Side-chain swaps in a minibinder against a Rhodospirillales DUF2249 protein

The starting design was a 94-residue helical minibinder that sat with its first two helices against a DUF2249 domain-containing protein from Rhodospirillales. Nothing was measured in a lab: every structure and every outcome described here was computed.

Target sequence: MVKRWRDNDVVHLDLRGLAPPEPMIKVLSEIDGGADYPIIVHLERDPIFLYQELEERGWSGRLMNEEQNNASGEAVVMIELKPDVTR

Starting binder sequence: SREEKERRLRRQIKTLVENGRRFLKEPGEKPADLEEAKRIITFIAKPIAKRSKDERFKGSLLEAVKIFLEATKGGVSKEQVKGLLDALEAILKQ

The binder gathered around the target's F49, an aromatic loop residue touched by L16, N19 and F23 from helix 1 and by I40, I41 and I44 from helix 2. Helix 1 also ran past the target's I48, Q52 and E56. Helix 2 covered a nonpolar patch formed by the target's P20, P21, M24 and I25. At the edges of that patch, the binder's E36 made a salt bridge with the target's R45, and its R39 hydrogen-bonded to the backbone of P20. Each variant was made from the current lead, meaning the best design up to that point, and compared with it.

1. Q12I replaced a helix 1 glutamine that lay against the target's E56 and hydrogen-bonded to it. With this swap, the binder was predicted to rank far below the current lead, still the starting design. The variant could not be placed on the target with confidence, so its contacts are unknown. Isoleucine has no side-chain hydrogen-bond donor, and the likely problem was a nonpolar group facing a carboxylate that had lost its partner. Q12 was retained.

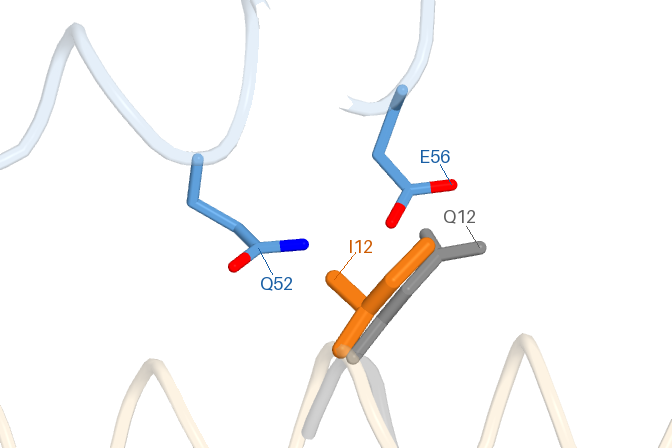
Q12I near the target's Q52 and E56, with the variant laid onto the earlier design's pose; in the close-ups the old side chain is gray, the new one orange and the target's residues blue. The close-ups each come from a single predicted structure, whose polar contacts are dashed; the text follows the consensus of the predictions, so the two can differ.

2. N19D put an acid in place of the helix 1 asparagine that rested on the target's I48 and F49. After the swap, the binder was expected to hold the target far more loosely than the current lead did. D19 still touched those residues, but over on helix 2, R39 lost its hydrogen bond to the target's P20 backbone. Aspartate is nearly the same shape as asparagine, which suggests that the cost came from putting a charge against a hydrophobic surface, or from losing the amide's donor group. The swap was dropped.

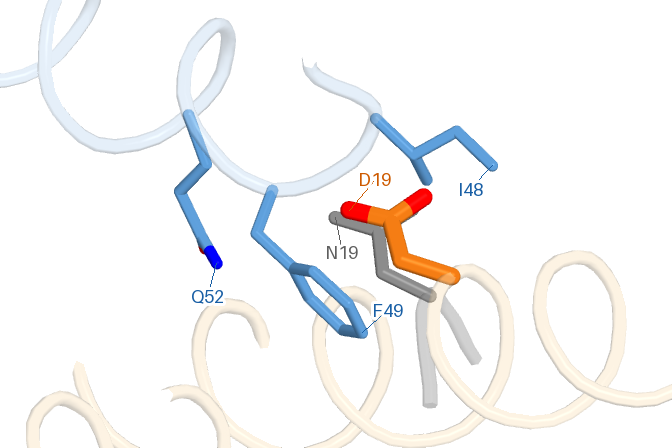
N19D with the target's I48, F49 and Q52.

3. N19S tried a small, neutral side chain at the same spot over the target's I48 and F49. It yielded a binder predicted to grip the target far less firmly than the current lead, and no reliable bound arrangement emerged. Serine is polar but uncharged, so charge could not be the whole story at this position. It may simply have been too short to fill the space that asparagine occupied. N19 stayed.

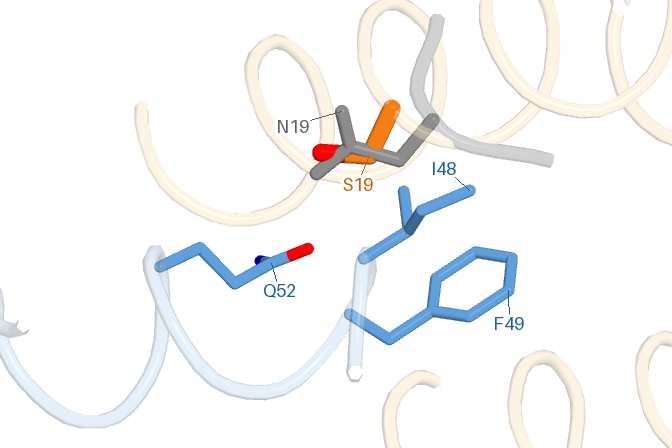
N19S beside target residues I48, F49 and Q52.

4. Q12K exchanged the glutamine that hydrogen-bonded to the target's E56 for lysine. The variant's modelled binding roughly paralleled that of the current lead. K12 lay against E56, formed a salt bridge with it and made a backbone hydrogen bond to the target's Q52, while the binder's I44 lost touch with E53. Unlike isoleucine, lysine probably preserved what mattered here, a long side chain with a donor at its tip. Exposed salt bridges often add little because water competes for both charges, and this one was not carried forward.

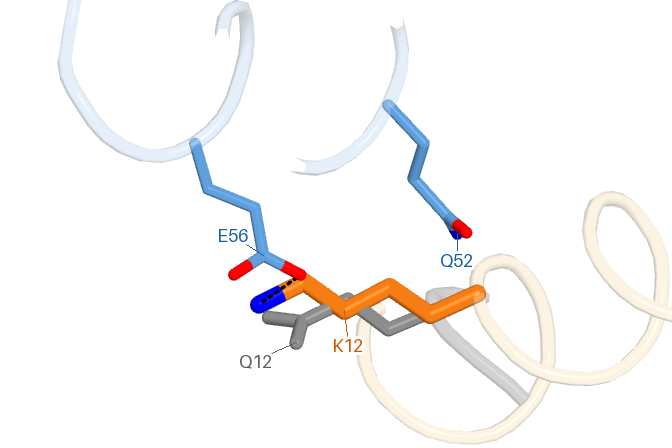
Q12K with the target's Q52 and E56.

5. I40N placed a small amide on helix 2, where isoleucine had packed against the target's P20, P21, M24 and F49. Against the target, this variant was predicted to perform far better than the current lead. N40 kept M24 and F49 but no longer touched the prolines, and it made no evident hydrogen bond to the target. Its own contacts therefore do not explain the gain. One possibility is that the branched isoleucine had crowded the site and asparagine let the helix settle, since the neighboring I44 now also reached the target's M24 and Q52. The I40N design became the current lead.

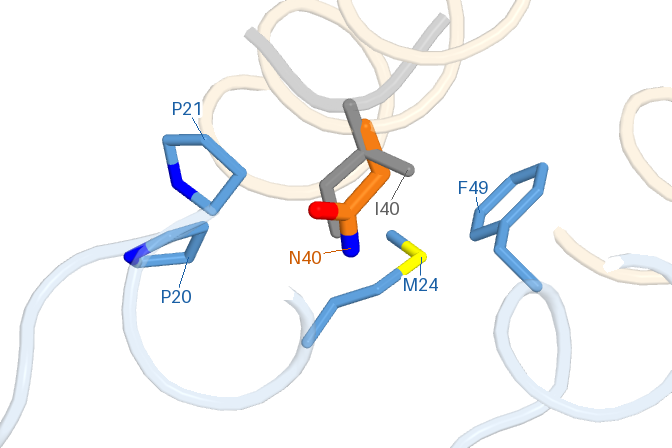
I40N among the target's P20, P21, M24 and F49.

6. I44L moved the branch point of a helix 2 side chain that packed against the target's M24, F49, Q52 and E53. Predicted binding went down relative to the current lead. L44 kept M24, F49 and E53 but lost Q52. The two amino acids have the same size and similar hydrophobicity, so the difference was probably one of shape, with isoleucine's branch near the backbone fitting this spot more closely. I44 was kept.

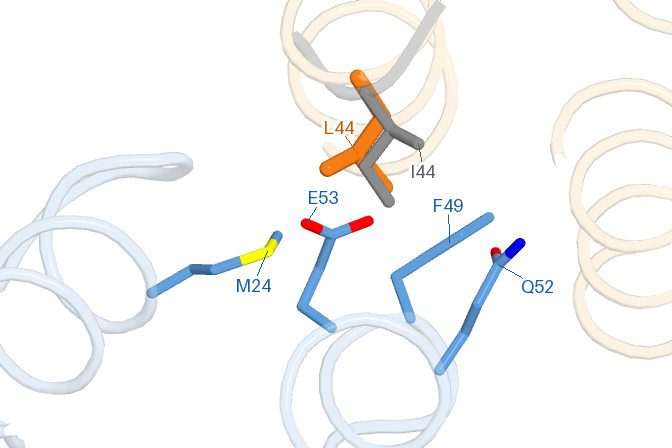
I44L with the target's M24, F49, Q52 and E53.

7. T15V substituted a methyl group for the hydroxyl of a helix 1 threonine that leaned on the target's Q52. With it, the binder was expected to rank alongside the current lead. V15 leaned on Q52 as well. Valine closely mimics threonine's shape, and the hydroxyl apparently contributed little to the interface. The lead did not change.

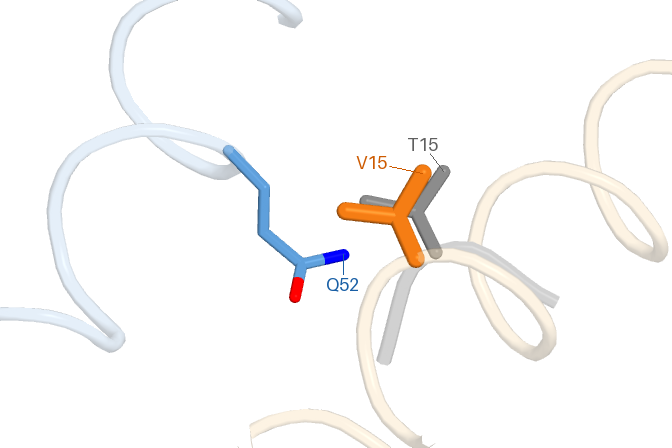
T15V next to the target's Q52.

8. N40K introduced a long, positively charged side chain where asparagine touched the target's M24 and F49. After this swap, the binder was modelled as holding on far more loosely than the current lead, and its placement on the target was too uncertain to read contacts from. Lysine would plausibly have had to fit both its length and its charge into a tight, largely nonpolar site. The earlier gain at this position thus seemed to reflect asparagine's compact, neutral form more than a general taste for polarity. N40 remained.

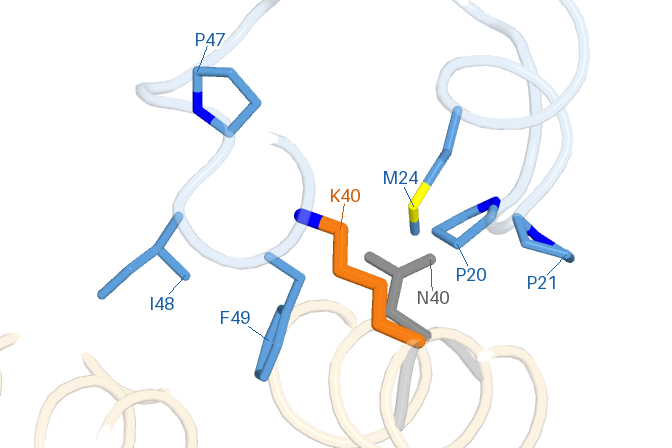
N40K, laid onto the earlier design's pose, near the target's P20, P21, M24, P47, I48 and F49.

9. N19I offered a hydrophobic side chain in place of the asparagine, which in the current lead packed against the target's F49. The swap yielded a binder expected to grip far less firmly than that lead, with no dependable pose. Pairing isoleucine with an aromatic ring looks reasonable on paper, but a charged, a smaller and a hydrophobic replacement had now all fared badly here. The simplest inference is that the position needed asparagine's particular combination of size, shape and neutral polarity. The swap was discarded.

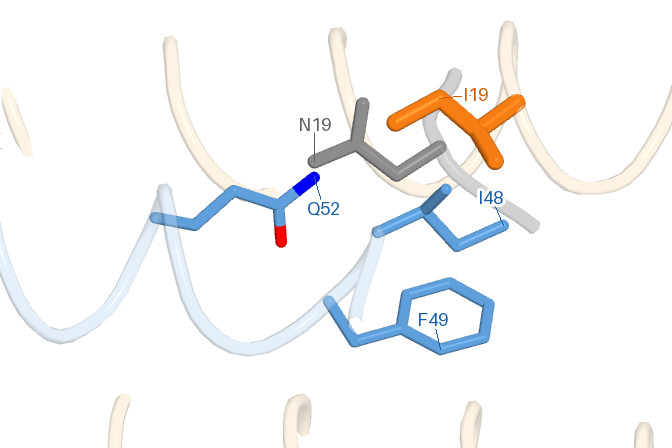
N19I facing the target's I48, F49 and Q52.

10. R8E reversed the charge of a helix 1 arginine that formed a salt bridge with the target's E56 in the current lead. The variant's computed binding underperformed the lead's. E8 made no lasting contact with the target. The likely causes were the lost bridge and repulsion between the new glutamate and E56, so R8 was left in place.

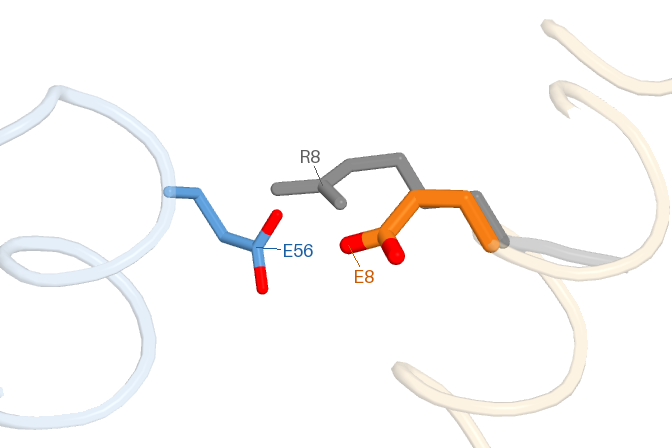
R8E and the target's E56.

11. R8K replaced that same arginine, a partner of the target's E56, with lysine. Against the target, the variant was predicted to perform on par with the current lead. K8 maintained the salt bridge. Read together with R8E, this suggested that the sign of the charge mattered more than which basic group supplied it. The lead kept its arginine.

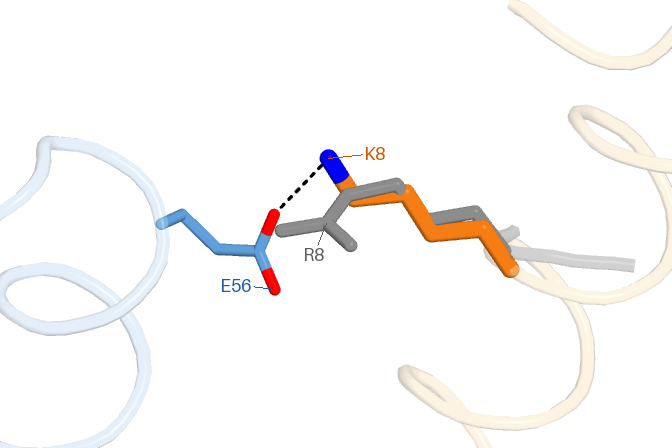
R8K and the target's E56.

12. P27Y put a tyrosine at the far end of helix 1, where proline had made no consistent contact with the target. Predicted binding went up compared with the current lead. Y27 packed against the target's R45 and I48, extending the interface along the loop that leads to F49. A tyrosine ring suits such a rim, since it can cover a hydrophobic side chain and lie along an arginine while its hydroxyl stays in water. The added packing probably accounted for the gain, although removing proline may also have altered the local backbone. The swap was carried forward, and the current lead now held I40N and P27Y.

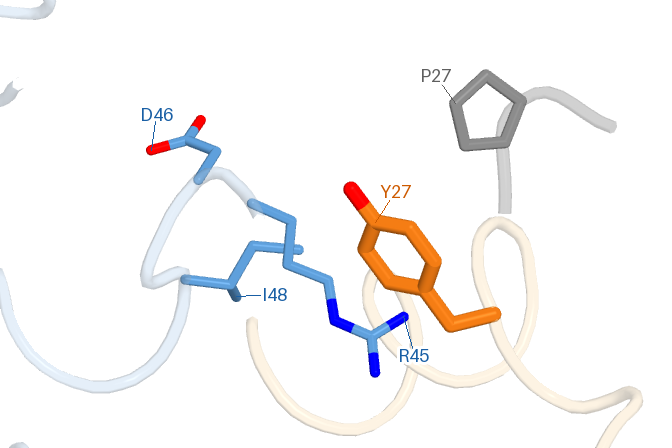
P27Y near the target's R45, D46 and I48, with the old binder laid onto the new pose.

13. Q12R brought arginine to the position where glutamine lay against the target's E56, hydrogen-bonded to it and made a backbone hydrogen bond to Q52. With this swap, the binder was predicted to rank about level with the current lead. R12 kept the backbone bond and the packing, and formed salt bridges with the target's E53 and E56. As with lysine, a long donor side chain seemed to be sufficient, and the extra charge pairing brought no clear benefit. Q12 stayed.

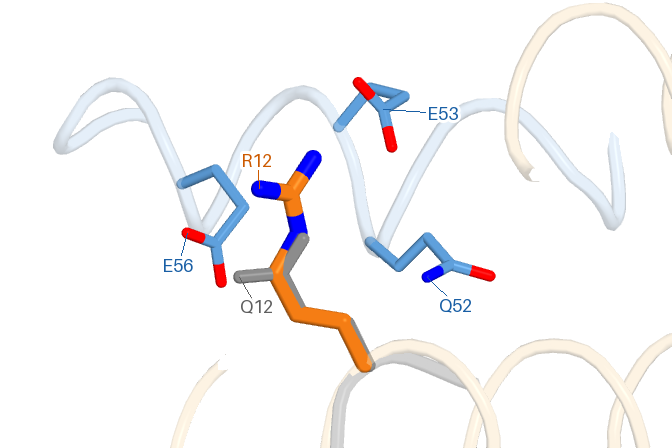
Q12R with the target's Q52, E53 and E56.

14. K82E reversed a charge on helix 4, at a position with no steady contact with the target. After the swap, the binder was expected to hold on about as tightly as the current lead. E82 also stayed clear of the target. The binder's R39 picked up a contact with the target's P21, but this probably reflected a small variation in the modelled pose. The swap was not adopted.

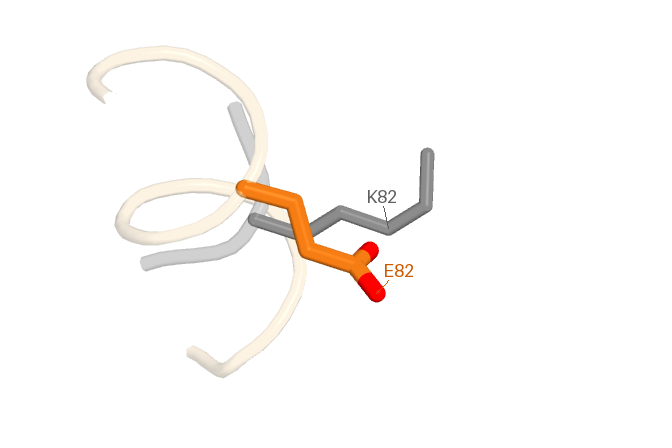
K82E, with no target residue close enough to be drawn.

15. K50E reversed a charge on helix 2, at a lysine that lay beyond the helix's contacts with the target. It yielded a binder predicted to grip about as firmly as the current lead. E50 did not engage the target either, although R39 regained its hydrogen bond to the target's P20 backbone. That this bond could return without a gain suggested it was a minor part of the interface. K50 was retained.

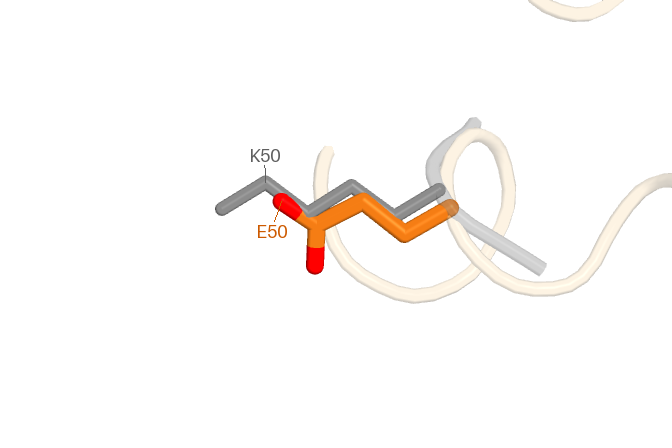
K50E, which has no target residue near enough to show.

16. T15S removed the methyl group from the threonine resting on the target's Q52. The variant's modelled binding was comparable to the current lead's. S15 only grazed Q52, but that residue gained a backbone hydrogen bond from the binder's L16 and a hydrogen bond from N19. These may have offset the lost packing, though the similar result with valine suggested that position 15 was simply undemanding. The lead kept T15.

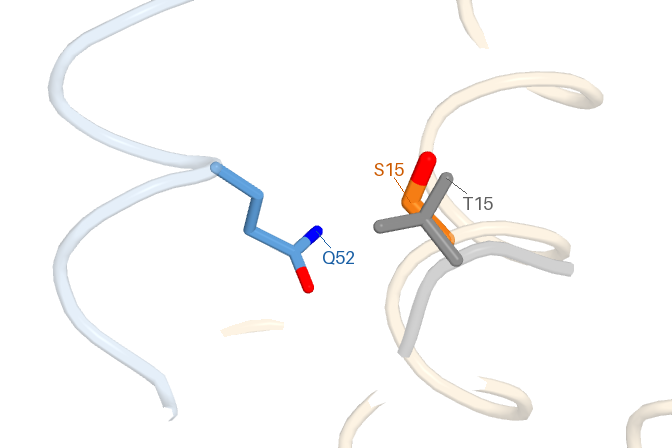
T15S beside the target's Q52.

The best design overall was the starting binder with I40N and P27Y. It was predicted to bind far better than the start, and its interface was modelled with confidence.

Final binder sequence: SREEKERRLRRQIKTLVENGRRFLKEYGEKPADLEEAKRNITFIAKPIAKRSKDERFKGSLLEAVKIFLEATKGGVSKEQVKGLLDALEAILKQ

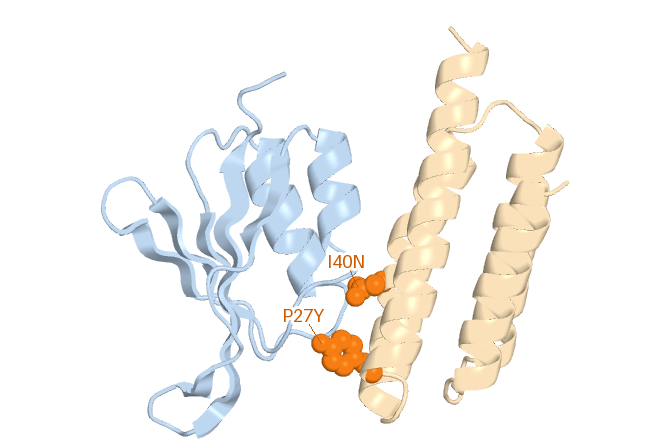
The whole final complex, with the target in pale blue, the binder in pale orange and the side chains that differ from the start as orange spheres.

Taken together, the predictions favored a binder that enclosed the target's F49 with L16, N19, F23, N40, I41 and I44, and covered its P21, M24 and I25 with F43. The binder's D33 and E36 formed salt bridges with the target's R45, and E36 and R39 rested on P20. Of these positions only 19, 40 and 44 were varied, and each was selective. Asparagine was preferred at 19 over aspartate, serine and isoleucine, and at 40 over isoleucine and lysine, while isoleucine beat leucine at 44. At the rim, tyrosine at 27 was favored for covering the target's R45 and I48.

Opposite the target's E56, the predictions favored a long hydrogen-bond donor at binder position 12, whether glutamine, lysine or arginine. They also favored a positive charge at 8, although that salt bridge was not a steady feature of the final model. Position 15 accepted threonine, valine or serine, and charge reversals at 50 and 82 made little difference. The changes to avoid were a nonpolar side chain at 12, an acid at 8, a charge at 19 or 40, and isoleucine at either of those two positions, however hydrophobic the facing surface looked.